User: The target is a bacterial YkgJ family cysteine cluster protein.

Target sequence: MTKRNPCLTCGACCAHYLVTFYWAEGSDAGGQVPVELTVDIDHSRRAMRGTTDKSCTRCVALDGIVGFAVRCSIFGYRPSLCGEFPASWADGQQHELCDRARLAKGLEPLTPDAWDDEPTNTPELPLAA

Starting minibinder: NHHHLRMSEAQRRLAQEAARALLAARSPEERRRIKEEYKERVRREFHDEVAKILVRLIDFVSEDEPEDLIRDMFRNFIKMFQ

Expert: All structures and outcomes here are computed predictions, plausible but not verified by measurement.

User: Consider R20K/I70Y in the binder. Does it raise, lower or preserve predicted binding?

Expert: It lowers it sharply. In the parent, the best design so far, R20 rests against the target's P126, while I70 has no steady target contact. The variant cannot be placed reliably on the target, and either substitution could be responsible.

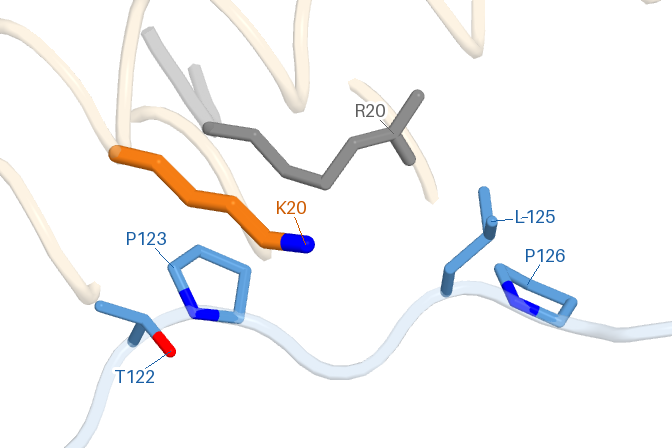
R20K near the target's L125 and P126, with the old side chain gray, the new one orange and target residues blue. Throughout, dashed lines are the polar contacts of just the one model drawn; the text counts only contacts that most of the models share.

User: Does S62R exceed, retain or fall short of the parent's modelled binding?

Expert: It exceeds it, and S62R is carried forward. The loop serine only grazes the target's R71, whereas arginine lies against it. Arginines can stack their flat ends despite sharing a charge, so the added contact may outweigh the repulsion.

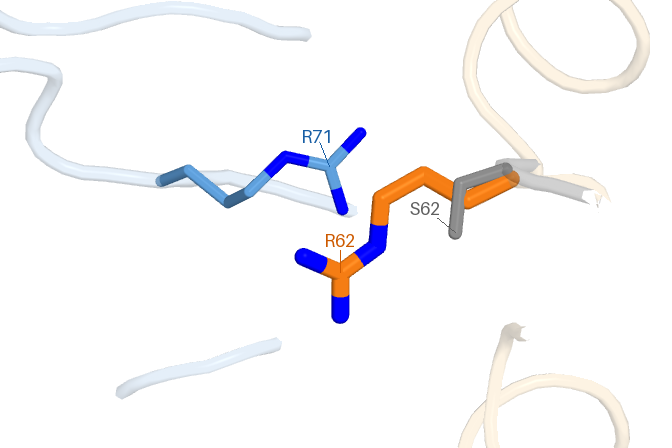
S62R beside the target's R71.

User: Judge P66E: does predicted binding drop?

Expert: Yes, it drops. Neither residue touches the target consistently, so contacts do not explain this. Proline may help hold the binder's loop in shape.

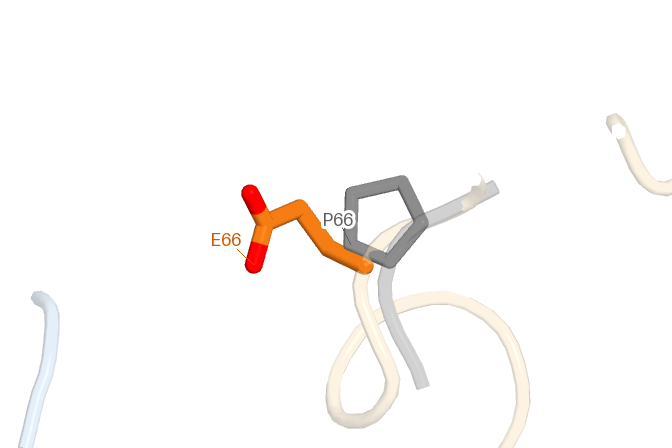
P66E, with no target residue close enough to draw.

User: Is the binder expected to bind better with F60T?

Expert: No, far worse. F60, on helix 3, covers the target's D63, G64, A69, V70 and R71, and hydrogen-bonds to R71 through the backbone. With threonine, no dependable binding arrangement emerges. A small polar side chain probably cannot fill this broad patch.

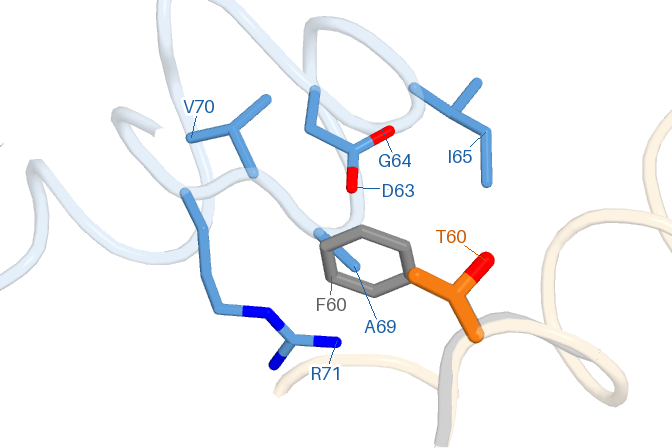
F60T laid onto the parent's pose, by the target's D63 to I65 and A69 to R71.

User: Is it correct that H2Y outperforms the parent in predicted binding?

Expert: Correct, and it becomes the parent. The histidine, near the binder's N-terminus, has no lasting contact. Tyrosine packs against the target's F68 and hydrogen-bonds to the backbone of V66, suggesting that both its ring and its hydroxyl are useful.

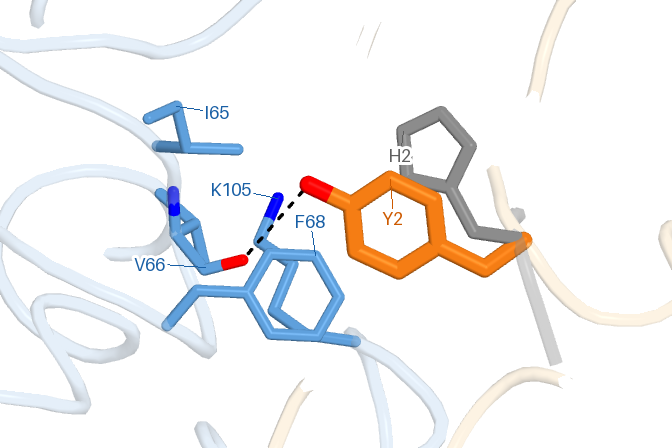
H2Y near the target's V66 and F68.

User: Consider E65R. What happens to modelled binding?

Expert: It falls steeply. The binder's E65 forms a salt bridge with the target's R71, while arginine finds no steady partner. F60 also loses its backbone hydrogen bond, although F60 and L57 gain contacts with the target's I65 and F68, respectively. Reversing the charge likely unsettles the hold on R71.

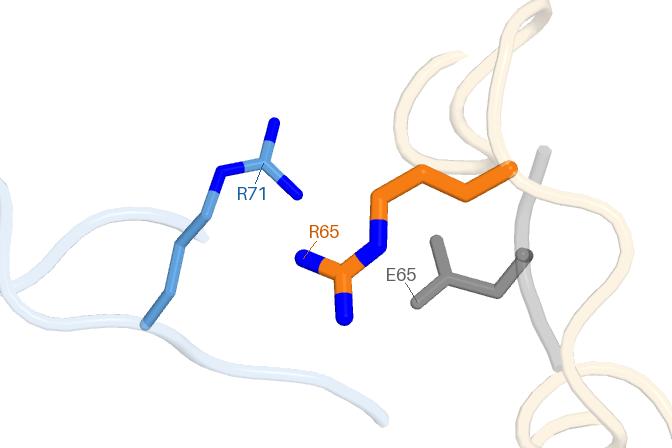
E65R and the target's R71.

User: Determine whether L57M retains, exceeds or falls short of the parent's predicted binding.

Expert: It falls short. Leucine, on helix 3, sits against the target's I65. Methionine meets the target's F68 instead, while F60 picks up I65. Both side chains are hydrophobic, so leucine's compact, branched shape may simply fit better.

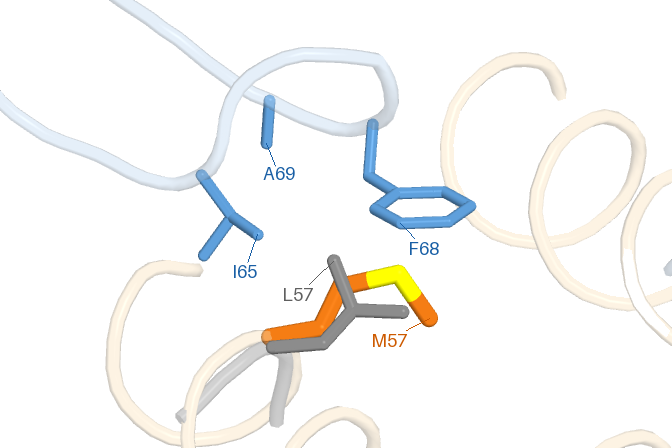
L57M near the target's I65 and F68.

User: Judge F77K: is binding expected to drop?

Expert: Yes, heavily. F77, on helix 4, is one of several hydrophobic binder residues surrounding the target's F68. The lysine variant yields no trustworthy complex, probably because a charge is costly in that cluster.

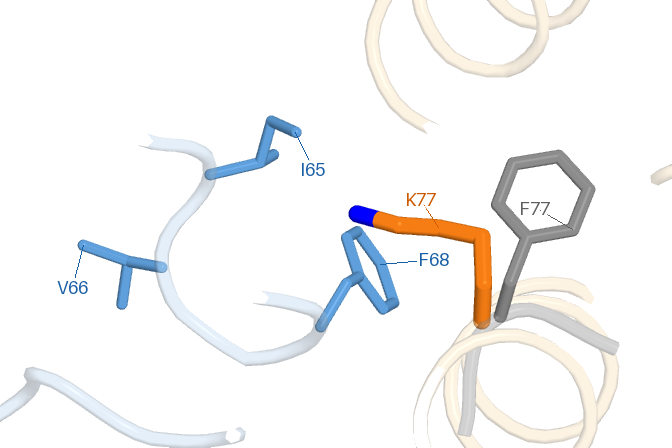
F77K laid onto the parent's pose, near the target's I65, V66 and F68.

User: Does Y2V/F74Y give better predicted binding?

Expert: No, much worse. Valine loses the tyrosine's contacts with the target's V66 and F68, while position 74 only brushes the target's L125 with either ring. The binder's I53 also leaves F68, and its K79 loses a salt bridge to the target's E108. Losing Y2 is a plausible cause, but the substitutions are not separated.

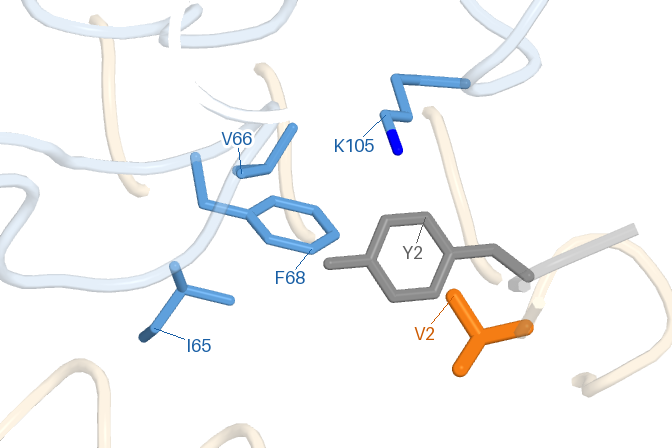
Y2V near the target's V66 and F68.

User: Is it correct that R56H/F74D outperforms the parent in the model?

Expert: Incorrect; it underperforms badly. In the parent, R56 lies against the target's I65 and hydrogen-bonds to the backbone of G64, while F74 hardly reaches L125. The variant's placement is uncertain. Aspartate at 74 might disturb the binder's own packing, but neither substitution can be singled out.

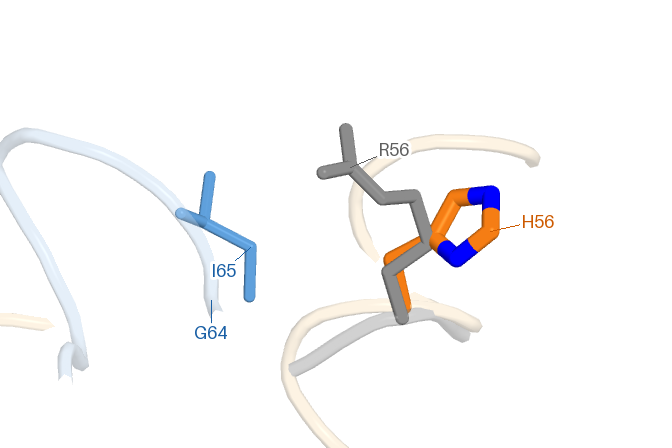
R56H laid onto the parent's pose, by the target's G64 and I65.

User: Consider R56M. Does it raise, lower or preserve expected binding?

Expert: It roughly preserves it, and the parent stays. Methionine gives up the hydrogen bond to the target's G64 but keeps the packing on I65, which F60 now touches too. Arginine's charge and hydrogen bond therefore seem dispensable.

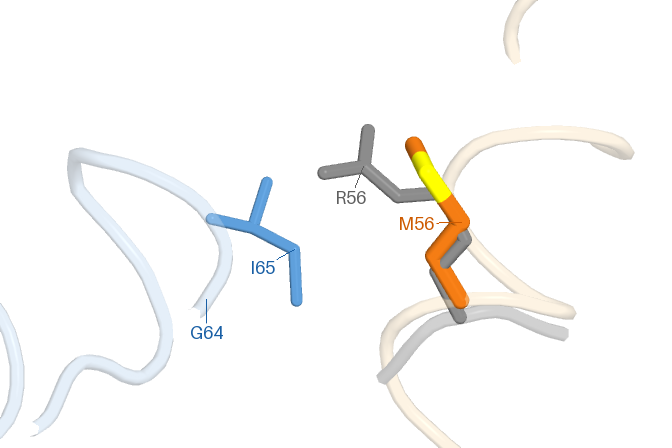
R56M beside the target's G64 and I65.

User: Does D72N retain, exceed or fall short of the parent's computed binding?

Expert: It falls far short. D72, on helix 4, forms a salt bridge with the target's R4, whereas asparagine only skims R4, T9 and E118. The K79 bridge to the target's E108 also disappears, though the binder's N76 gains contact with F68. The two side chains are similar in size, which points to the charge as what matters.

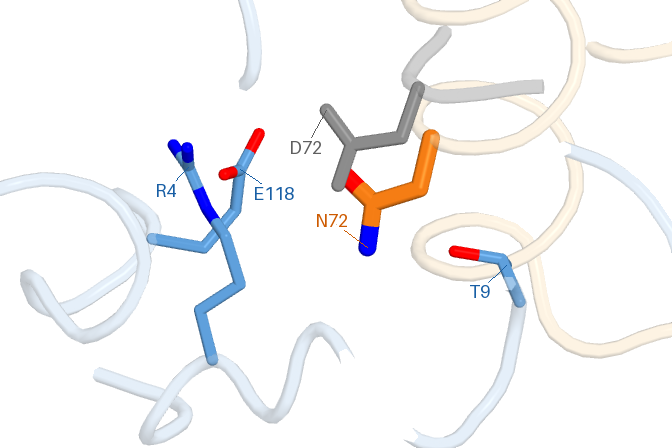
D72N near the target's R4, T9 and E118.

User: Judge F60I/R62Q: does modelled binding drop?

Expert: Yes, drastically. The pair removes the ring spanning the patch around the target's G64 and A69, along with the arginine lying against its R71, and no reliable complex is predicted. Isoleucine may be too small, as threonine seems to be, but R62Q could contribute too.

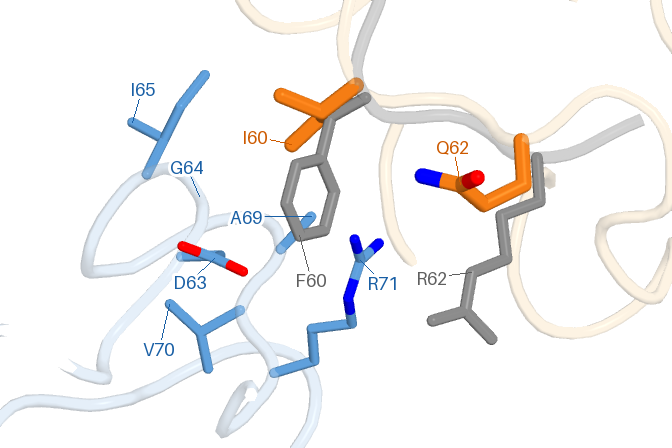
F60I/R62Q by the target's D63 to I65 and A69 to R71.

User: Is the binder predicted to bind better with R56E/D68N?

Expert: Yes, better, and both substitutions are carried forward. E56 loses the hydrogen bond to the target's G64 but still rests on I65, now joined by F60. The binder's D68 has no regular contact, whereas N68 meets the target's T2. R56M makes similar contact changes without a gain, so the benefit could come from N68, from the negative charge at 56, or from both.

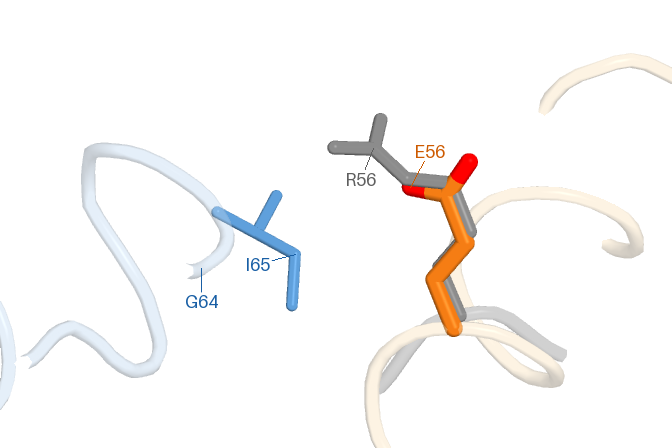
R56E beside the target's G64 and I65.

User: Is it correct that Y2F outperforms the parent in expected binding?

Expert: Incorrect; it underperforms. Phenylalanine keeps the packing on the target's F68 but lacks the hydroxyl that bonds to the backbone of V66. This suggests that the hydrogen bond is part of tyrosine's advantage.

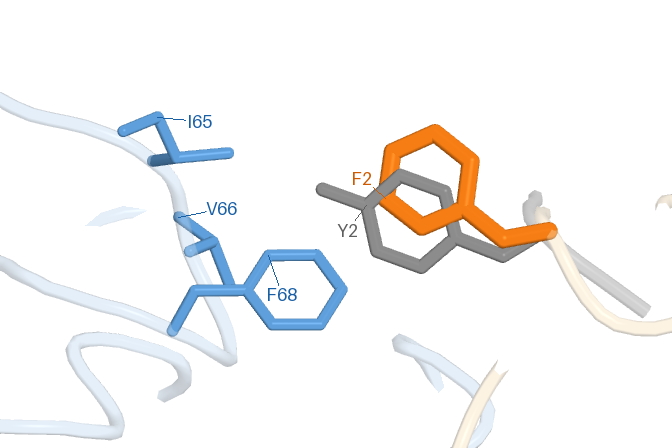
Y2F near the target's V66 and F68.

User: Consider F77L. Which way does predicted binding move?

Expert: It goes down. Leucine still touches the target's F68, but the binder's N76 loses a hydrogen bond to the backbone of the target's G67. The decline is milder than with lysine, so hydrophobicity seems to meet part of the need, with the larger ring fitting best.

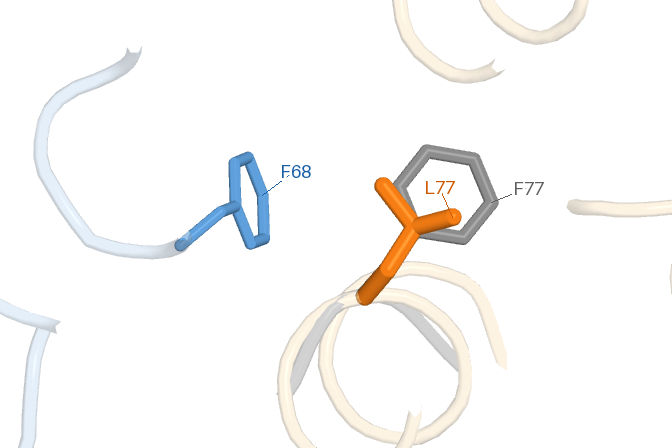
F77L beside the target's F68.

User: Determine whether F60Y retains, exceeds or falls short of the parent's modelled binding.

Expert: It falls short. Tyrosine covers most of the same patch and makes hydrogen bonds to the target's V70 backbone and R71, but loses D63. The binder's M80 also gains the target's L107. These contacts do not readily explain the decline, though accommodating the hydroxyl may cost more than it returns.

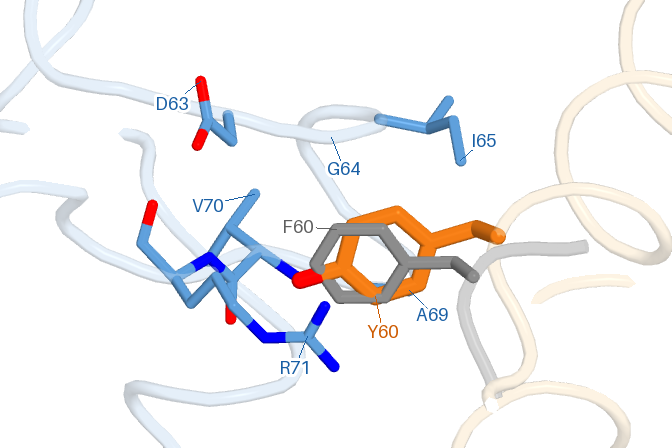
F60Y by the target's D63 to I65 and A69 to R71.

User: Which design is best overall, and what does this target want from a binder?

Expert: The best carries H2Y/R56E/S62R/D68N. It is predicted to bind far better than the starting design, and its interface is modelled with confidence.

Final sequence: NYHHLRMSEAQRRLAQEAARALLAARSPEERRRIKEEYKERVRREFHDEVAKILVELIDFVREDEPENLIRDMFRNFIKMFQ

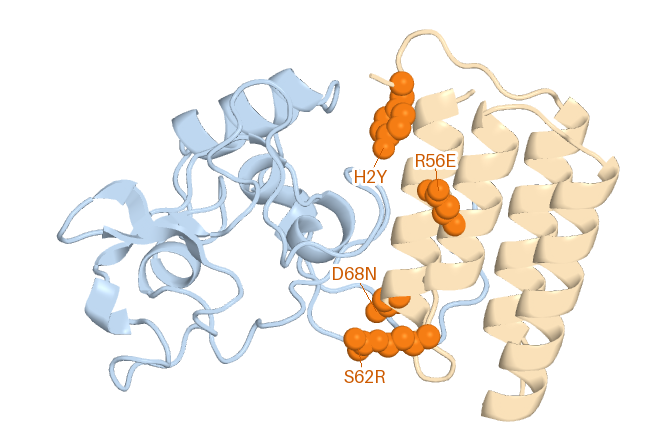
The final complex, with the target pale blue, the binder pale orange and side chains that differ from the start as orange spheres.

The predictions favor hydrophobic cover for the target's loop from D63 to R71. On the binder, that means phenylalanine at 60 and 77, leucine over methionine at 57, and tyrosine at 2, where it offers both a ring and a hydrogen bond. The binder's I53, M80 and F81 also surround the target's F68, though no trial varies them.

Around this core, the predictions favor acidic binder residues at 65 and 72, paired with the target's R71 and R4, and arginine over serine at 62. Proline is preferred to glutamate at 66, while E56 and N68 are supported only as a pair.

The changes to avoid, according to the model, are shrinking the ring at 60 or adding a hydroxyl to it, placing a smaller or charged side chain at 77, stripping the hydroxyl from Y2, reversing the charge at 65 and neutralizing it at 72.